Reading a hydrophobic groove: binder design against a DUF4325 domain

The most distinctive residue at this site is a threonine. It sits where a loop of the target runs into a helix, and it offers a binder both its side chain and its own backbone as hydrogen-bonding partners. Around it lie greasy residues that reward close packing, and a little further off lies a patch of acidic ones. A good binder has to satisfy all three at once.

The target is a DUF4325 domain-containing protein from Lactobacillaceae. The binder is a minibinder, a small helical protein of 92 residues. Every structure and every outcome described here comes from a structure prediction model, and no assay has measured any of it.

Target sequence: MTSVILVKDIINDSFSPIGGHQLGKEVVTLLKNKKESIVLNFDSIAPFTTLFFNAMFKDISANYNLHELNRIIKVESLGEVDKDTYYRSLNNATEKQEKDKDANK

Starting binder sequence: SEKEERREIFDRLLIIFKAYGKQVSLGNLENARSAFGDLKPVLEKFGMYNALEKLKKIAKVLEKLAAEGIDVEKPIKEAYEIFKKAAEEFLN

Backbone model:
């Protein structure tokens, strides 16, 4: 079952940690309800920062494996620069999560 | 259009710099460095390497002052206005 989030309806701004936490909490809620497909639609909102996406991924990574999220979460309507920002933040957060997991073995 | 694209780049750079300044003024220097890092790919894409080097020097000073407990709100506002004026000249 696919859930679509219109990001502009969830967040107050696209460039601060506060906005990132707003979206992250919504994604966590959907993951807790075992949604198998989530679409993040970024229509009509820009620009984004790593402040935003780092905060979002921090909330999600607290309980979920970021490596596996690429199969569940799809991104729509991000421009080239904002898409680059999204994936830079995701990759960094995924590497951090993997290192933290290895350190606890 | 090229002029409309330049306006969008300009607005993006200003929003990112404002977000950077907010983090510096709050003392969140890790976040500040993350936000500053978002400026680099945009400035490089448009060949604004001299502007990037000047911004790096300004950031180093602002972050040092903030780390020393000095109120940086006024210096950040001054840097923003200088950057805004320089970016407006880039558009024209």
């Amino acid at each position: 079952m696919t859930s679509v989030i219109l990001v502009k309806d969830i967040i107050n701004d696209s460039f601060s940690p506060i906005g990132g936490h707003q979206l992250g909490k919504e994604v966590v809620t959907l993951l807790k309800n075992k949604k198998e497909s989530i679409v993040l639609n970024f229509d009509s909102i820009a620009p984004f920062t790593t402040l935003f996406f780092n905060a979002m991924f921090k909330d999600i990574s607290a309980n979920y494996n970021l490596h596996e999220l690429n199969r569940i979460i799809k991104v729509e309507s991000l421009g080239e620069v904002d898409k680059d920002t999204y994936y830079r933040s995701l990759n960094n957060a995924t590497e951090k999560q993997e290192k933290d997991k290895d350190a606890n073995k | 259009s090229e002029k409309e694209e330049r306006r969008e780049i300009f607005d993006r750079l200003l929003i990112i710099f404002k977000a950077y300044g907010k983090q510096v003024s709050l003392g969140n220097l890790e976040n500040a460095r993350s936000a500053f890092g978002d400026l680099k790919p945009v400035l490089e894409k448009f060949g604004m390497y001299n502007a990037l080097e000047k911004l790096k020097k300004i950031a180093k000073v602002l972050e040092k002052l903030a780390a020393e407990g000095i109120d940086v709100e006024k210096p950040i506002k001054e840097a923003y206005e200088i950057f805004k004026k320089a970016a407006e000249e880039f558009l024209n």

The threonine is the target's Thr50. In the starting design, two binder residues on the second helix deal with it. Ser34 hydrogen-bonds to it through both backbone and side chain, and its side chain also reaches the target's Asn54. Asp38 hydrogen-bonds to Thr50's backbone and side chain, packs against Thr49 and Thr50, and forms a salt bridge with the target's Arg88. Next door, the target's Leu51 is covered by the binder's Gln23, Asn31 and Ala35. On the first helix, Ile15 packs on the target's Phe15 and Pro47, while Arg12 rests on Pro47 and Val81 and pairs its charge with Asp82. Lys45, on the second helix, forms a salt bridge with the target's Glu80. This design was the first reference, and each round was compared with the reference of the moment.

The first round tried Lys3Arg + Phe10Tyr + Glu68Lys. For this variant, the interface with the target was predicted to bind no differently. The first two positions are on helix 1 and the third is on helix 3, and none of them held a steady contact with the target before or after. Arginine keeps lysine's positive charge, tyrosine adds a hydroxyl to phenylalanine's ring, and lysine reverses glutamate's charge. The model did show the binder's Ile16 newly resting on the target's Thr49, but that brought no predicted gain. The reference stayed as it was.

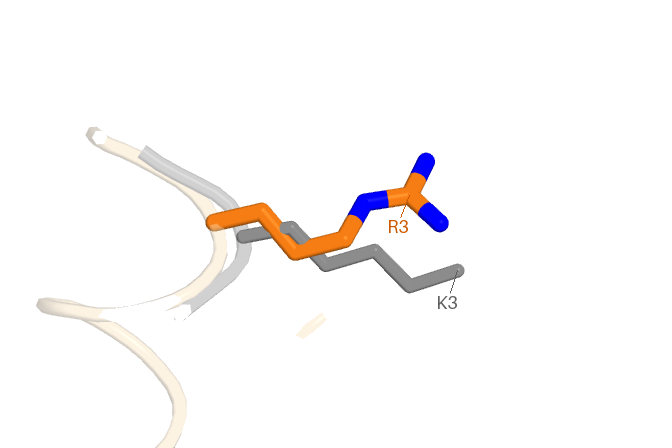
Close-up of Lys3Arg, with the old side chain in gray and the new one in orange; no target residue, which would be blue, is close enough to be drawn. Each close-up shows one of several predicted models, with close polar atoms joined by dashes; a bond that most other predictions lack is treated as absent in the text.

The second round tried Lys54Glu + Tyr80Phe + Ala87Leu. What happened to predicted binding with these three was that it went up. Position 54 is on helix 3 and the other two are on helix 4, all without steady target contact in either version. The replacements reverse a charge, remove a hydroxyl and enlarge a small greasy side chain. Ile16 again packed on Thr49, but the same contact had appeared in the first round without any benefit, so it is a weak explanation. An effect on the binder's own fold is possible, though the contacts cannot show it, and the three replacements cannot be told apart. This variant became the new reference.

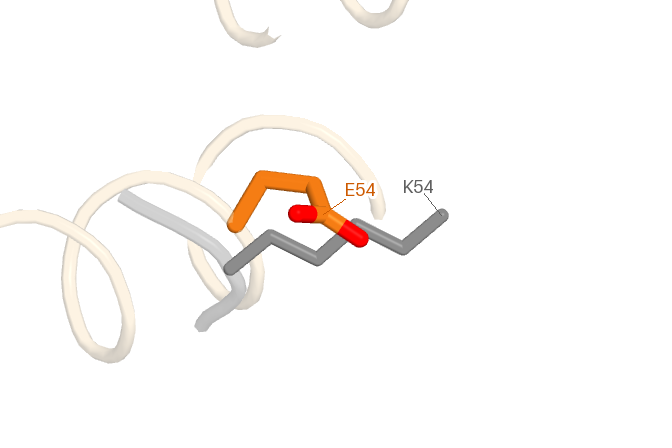
Close-up of Lys54Glu, with no target residue close enough to be drawn.

Next came Arg12Pro + Ile16Val + Ala19Ile, all on helix 1. The model's call: far worse. In the reference, Arg12 packed on the target's Pro47 and Val81 and paired with Asp82, Ile16 packed on Thr49, and Ala19 sat lightly against Phe15 and Leu51. With the replacements, the model could no longer place the binder with confidence, so there are no new contacts to read. Proline is a poor fit inside a helix and carries no charge for Asp82, which probably hurt, but the round does not separate it from its two companions. The reference was unchanged.

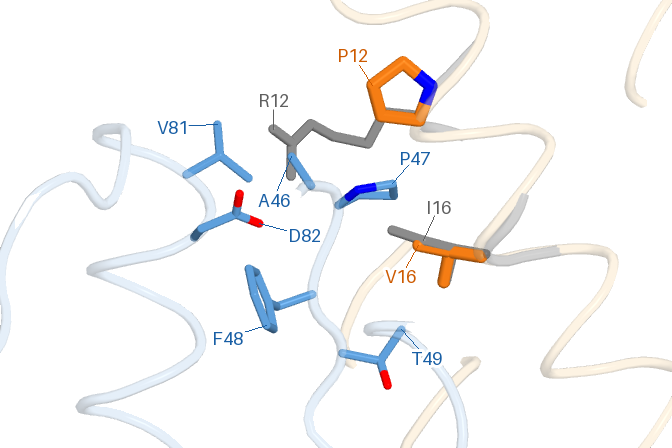
Close-up of Arg12Pro and Ile16Val, laid onto the earlier design's pose, with the target's Ala46, Pro47, Phe48, Thr49, Val81 and Asp82.

The following round combined Ala19Gln + Ser34Leu + Ala35Ser. Where these were made, the binder's predicted affinity fell a long way. Gln19 packed on the target's Leu51, but Leu34 gave up every hydrogen bond that Ser34 had made to Thr50 and Asn54, offering only greasy contact with Thr50 and Leu51 in return. Ser35 touched Leu51 more lightly than Ala35 had, and Ile16 let go of Thr49. The lost hydrogen bonds are a likely part of the trouble, since leucine's side chain cannot form them, but three replacements came together and the blame stays shared. The reference held.

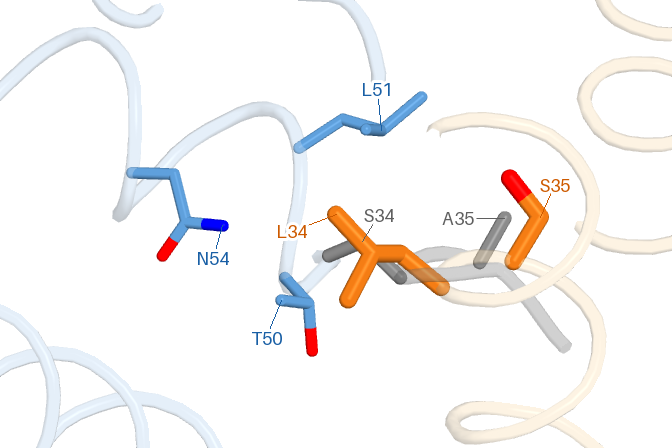
Close-up of Ser34Leu and Ala35Ser, with the target's Thr50, Leu51 and Asn54.

Ala19Phe was then tried alone. For this variant, the interface with the target was predicted to bind far worse. The new ring did pack on the target's Phe15 and Leu51, which the alanine had only grazed. Other contacts appeared too: Ser34 on Leu51, Val42 on Val81, and a salt bridge from Lys45 to Asp84. Against that, Ile16 lost Thr49, Gln23 lost Leu51, and Ser34's backbone lost its hydrogen bond to Thr50. The likeliest reading is that the ring is too bulky for this spot and disturbs its neighbors. The reference kept its alanine.

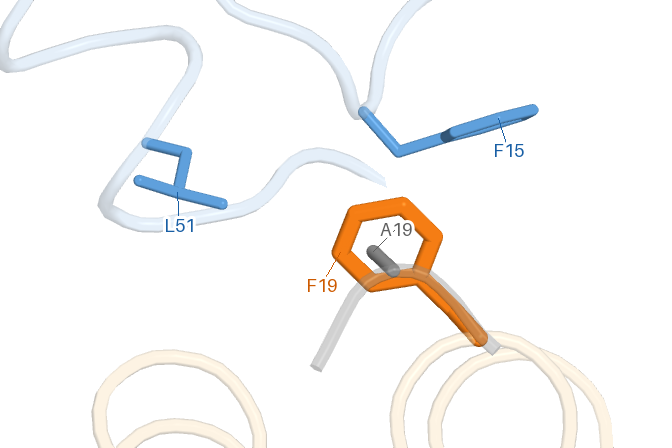
Close-up of Ala19Phe, with the target's Phe15 and Leu51.

Arg12Trp came next, again on its own. What happened to predicted binding was that it went down, by a large margin. Arg12 had combined packing on the target's Pro47 and Val81 with a salt bridge to Asp82. Tryptophan is large and greasy enough to pack but has no charge to offer an aspartate, and the model found no pose it trusted. The missing positive charge is a reasonable suspect. Arg12 remained in the reference.

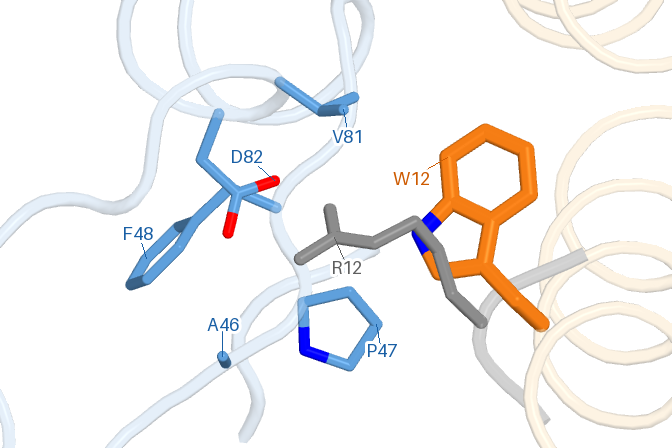
Close-up of Arg12Trp, with the target's Ala46, Pro47, Phe48, Val81 and Asp82.

Gln23Trp, near the far end of helix 1, was the next single replacement. The model's call: far worse. Gln23 had packed on the target's Leu51. A tryptophan might seem a natural partner for a leucine, but the predicted complex lost its definition. Tryptophan is much larger than glutamine, so crowding is a plausible cause, though without a reliable pose it cannot be checked. The reference did not change.

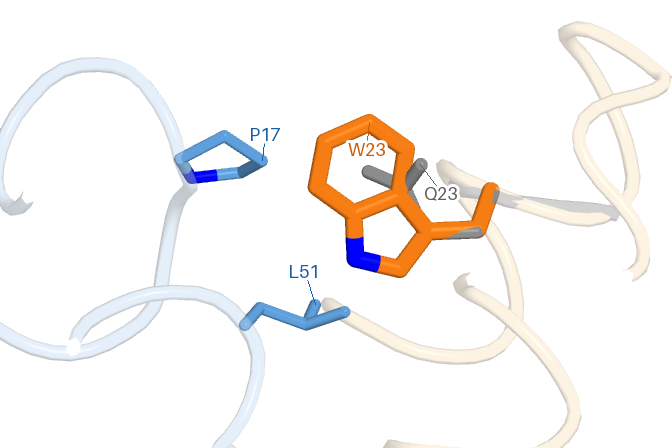
Close-up of Gln23Trp, laid onto the earlier design's pose, with the target's Pro17 and Leu51.

The next round tested Pro41Ala on helix 2. Where it was made, this binder's predicted affinity climbed. Position 41 itself hardly changed its dealings with the target, grazing Arg88 both before and after. The visible difference was at Lys45, further along the same helix, which now packed on the target's Glu80 and Val81 and added a salt bridge to Asp84 alongside the one to Glu80. Alanine suits a helix better than proline does, so the helix may have settled in a way that helped Lys45. Pro41Ala was carried forward into a new reference.

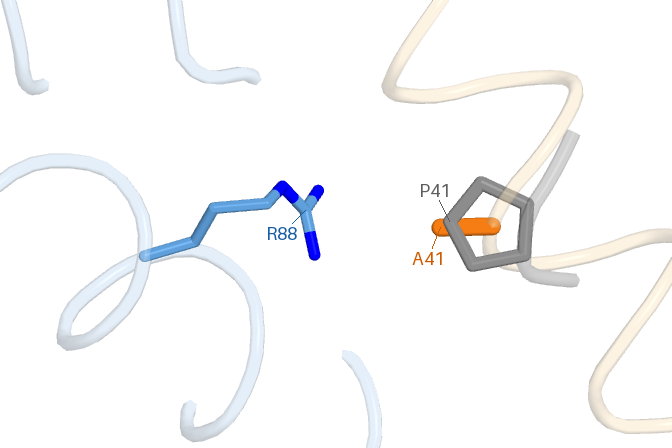
Close-up of Pro41Ala, with the target's Arg88.

Asp38Val followed. For this variant, the interface with the target was predicted to bind far worse. Asp38 had packed on the target's Thr49 and Thr50, hydrogen-bonded to Thr50's backbone and side chain, and formed a salt bridge with Arg88. Valine can pack, but it can neither hydrogen-bond through its side chain nor answer a positive charge. The model gave no dependable placement for the variant, which fits the loss of that polar work. The reference kept Asp38.

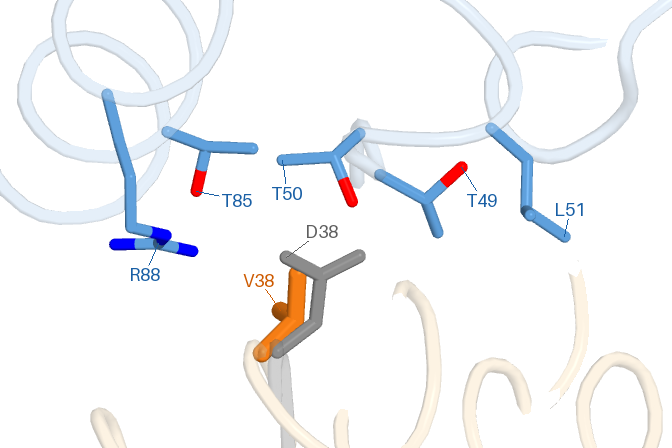
Close-up of Asp38Val, laid onto the earlier design's pose, with the target's Thr49, Thr50, Leu51, Thr85 and Arg88.

Ser34Pro was the next replacement. What happened to predicted binding with it was that it went down sharply. Ser34 had given Thr50 hydrogen bonds from backbone and side chain, and had reached Asn54 as well. Pro34 still packed on Thr50, but all of those hydrogen bonds were gone. Proline has no hydroxyl and tends to disrupt a helix, and either property could account for the drop. The reference stayed with serine.

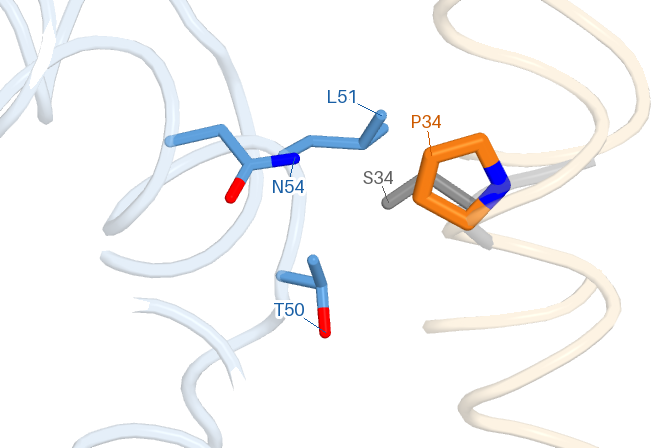
Close-up of Ser34Pro, with the target's Thr50, Leu51 and Asn54.

Ile15Val, on helix 1, was tried next. The model's call: no difference. Both side chains packed on the target's Phe15 and Pro47. Valine is only slightly smaller than isoleucine and just as greasy, which probably explains why the swap was tolerated. With nothing gained, the reference kept its isoleucine.

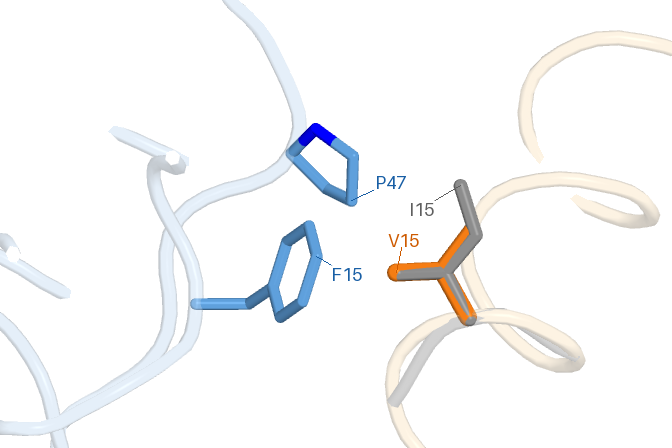
Close-up of Ile15Val, with the target's Phe15 and Pro47.

Ile15Val then returned in company, as Arg12Lys + Ile15Val + Gln23Arg. Where the three were made together, predicted affinity fell heavily. The model lost its grip on the pose, so the reference's contacts have no trustworthy counterparts here: Arg12 with Pro47, Val81 and Asp82, Ile15 with Phe15 and Pro47, and Gln23 with Leu51. Because Ile15Val had been neutral by itself, suspicion shifts to the other two or to the combination. Lysine keeps the positive charge at position 12, so charge alone may not be enough there, but Gln23Arg could equally be at fault. The reference was left alone.

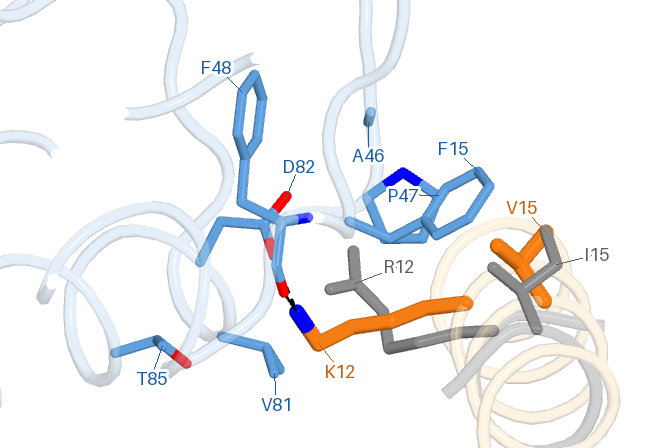
Close-up of Arg12Lys and Ile15Val, with the target's Phe15, Ala46, Pro47, Phe48, Val81, Asp82 and Thr85.

Ile16Lys + Val42Ile + Lys45Arg made up the next round. For this variant, the interface with the target was predicted to bind far worse. Ile16 had packed on Thr49, Val42 had lightly brushed Val81, and Lys45 had packed on Glu80 and Val81 while pairing with Glu80 and Asp84. None of this could be followed into the variant, whose pose was uncertain. Ile16Lys swaps a greasy side chain for a charged one and is the most drastic change in chemistry, but the round does not isolate it. The reference carried on unchanged.

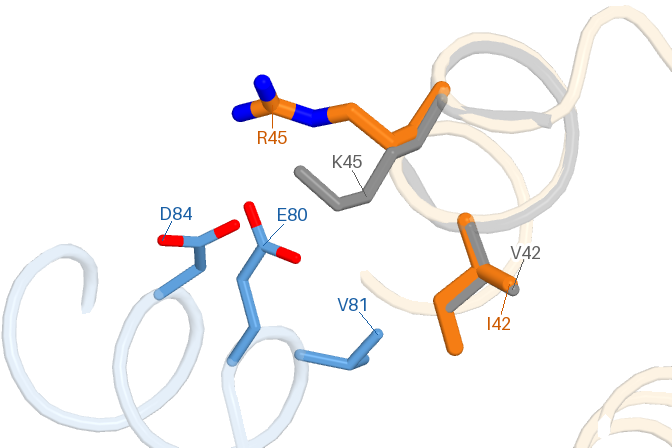
Close-up of Lys45Arg and Val42Ile, laid onto the earlier design's pose, with the target's Glu80, Val81 and Asp84.

Ala41Pro + Ala59Arg + Glu68Lys put proline back at position 41, with two changes on helix 3. What happened to predicted binding was that it went down. Positions 59 and 68 had no steady contact with the target in either form, and residue 41 still only grazed Arg88. Lys45, however, lost its packing on Glu80 and Val81 and its salt bridge to Asp84, the same contacts that had appeared when the proline was removed. That mirror image points toward the proline, though its companions prevent certainty. The reference kept Ala41.

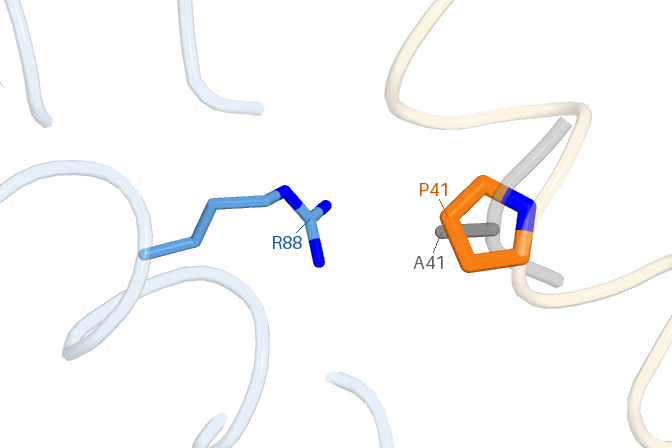
Close-up of Ala41Pro, with the target's Arg88.

Position 38 came up again with Asp38Gln. The model's call: far worse. Glutamine, unlike valine, can form hydrogen bonds, yet the prediction again gave no firm pose. What glutamine lacks is the negative charge that Asp38 used to pair with the target's Arg88, and it is also longer. Either could be the reason, and the charge is the feature that both failed replacements were missing. Asp38 stayed in the reference.

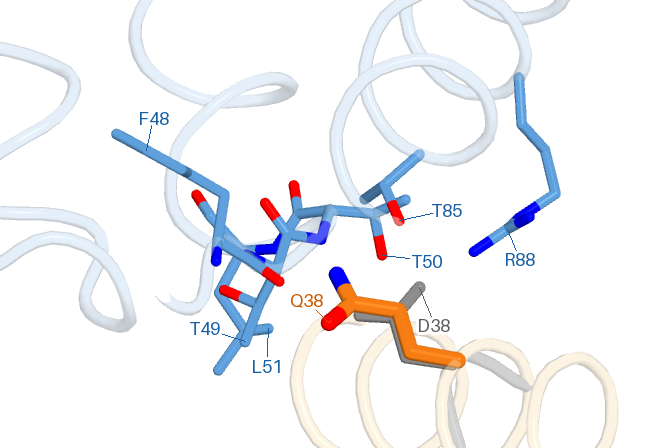
Close-up of Asp38Gln, laid onto the earlier design's pose, with the target's Phe48, Thr49, Thr50, Leu51, Thr85 and Arg88.

The next round joined Ile15Ala + Asn31Phe + Ala35Trp. Where these were made, the binder's predicted affinity dropped steeply. Ile15 had packed on Phe15 and Pro47, while Asn31 and Ala35 had both packed on Leu51. The variant trims the first side chain and places two large rings near a single leucine, and the model could not define the resulting interface. Crowding around Leu51 is a fair guess, but the three effects are tangled. The reference was retained.

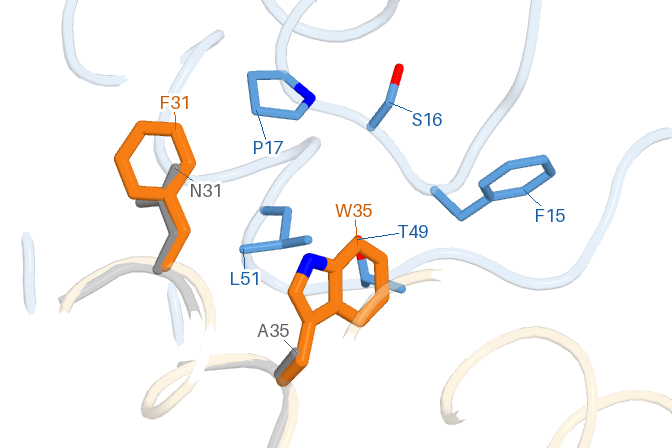
Close-up of Ala35Trp and Asn31Phe, laid onto the earlier design's pose, with the target's Phe15, Ser16, Pro17, Thr49 and Leu51.

Ala35Leu gave position 35 a test by itself. For this variant, the interface with the target was predicted to bind worse. Leu35 kept the packing on the target's Leu51 and added Thr49, so it gained greasy contact. In exchange, the neighboring Ser34 lost its hydrogen bond to Asn54. The larger side chain probably shifted things just enough to cost that bond. The reference kept its alanine.

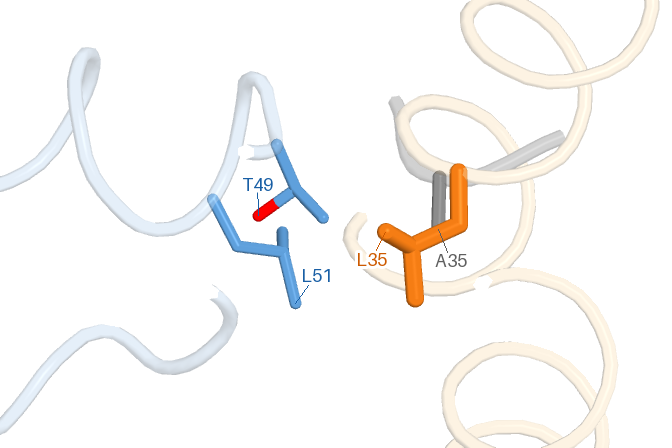
Close-up of Ala35Leu, with the target's Thr49 and Leu51.

The last round was Asn31Glu. What happened to predicted binding was that it stayed put. Both side chains packed on the target's Leu51. The added negative charge found no new partner among the contacts, which may be why it made no difference. The reference was not replaced.

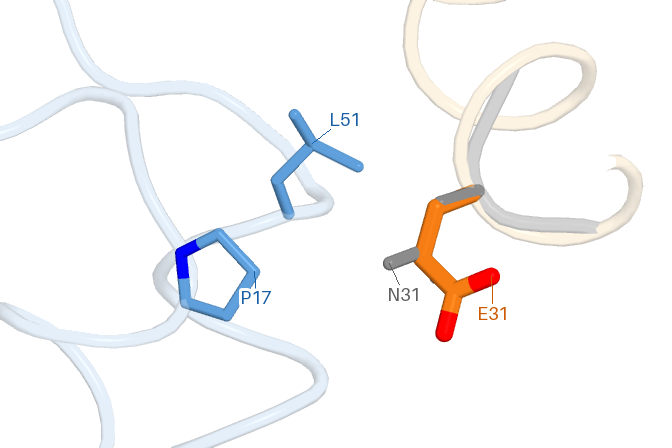
Close-up of Asn31Glu, with the target's Pro17 and Leu51.

The best design overall is therefore the one that carries Lys54Glu + Tyr80Phe + Ala87Leu and Pro41Ala, predicted to bind far better than the starting design.

Final binder sequence: SEKEERREIFDRLLIIFKAYGKQVSLGNLENARSAFGDLKAVLEKFGMYNALEELKKIAKVLEKLAAEGIDVEKPIKEAFEIFKKALEEFLN

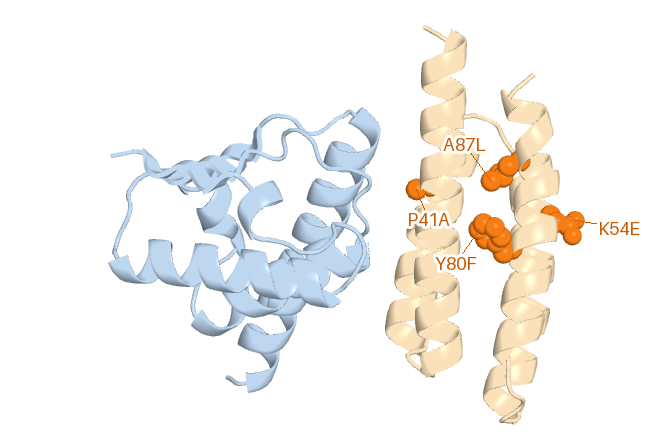
The whole final complex, with the target in pale blue, the binder in pale orange, and the side chains that differ from the start as orange spheres.

What this target wants, as far as the predictions favor anything, is a polar grip on Thr50 set among snug greasy contacts. Asp38 looks essential: both valine and glutamine failed badly there, so a short, negatively charged side chain facing Arg88 and Thr50 is favored. Ser34 should stay small and able to hydrogen-bond. Proline failed alone, and leucine failed in company. Arg12 is best left as arginine, which joins packing on Pro47 and Val81 to a charge for Asp82. Tryptophan failed there alone, while proline and lysine failed only in groups.

Around Leu51 and Phe15, the predictions favor restraint. Ala19 did not tolerate phenylalanine, Ala35 did not welcome leucine, and Gln23 did not accept tryptophan, even though two of those three gained greasy contact. Ile15 can become valine without loss, and Asn31 can become glutamate. At the acidic patch, Lys45 supplies a useful positive charge for Glu80 and Asp84, and alanine at position 41 seems to help it more than proline does. Arginine at 45 and lysine at 16 were tried only together, so neither is settled. Finally, the replacements at 54, 80 and 87 improved the prediction without touching the target, a reminder that residues away from the interface can matter even when the contacts don't say why.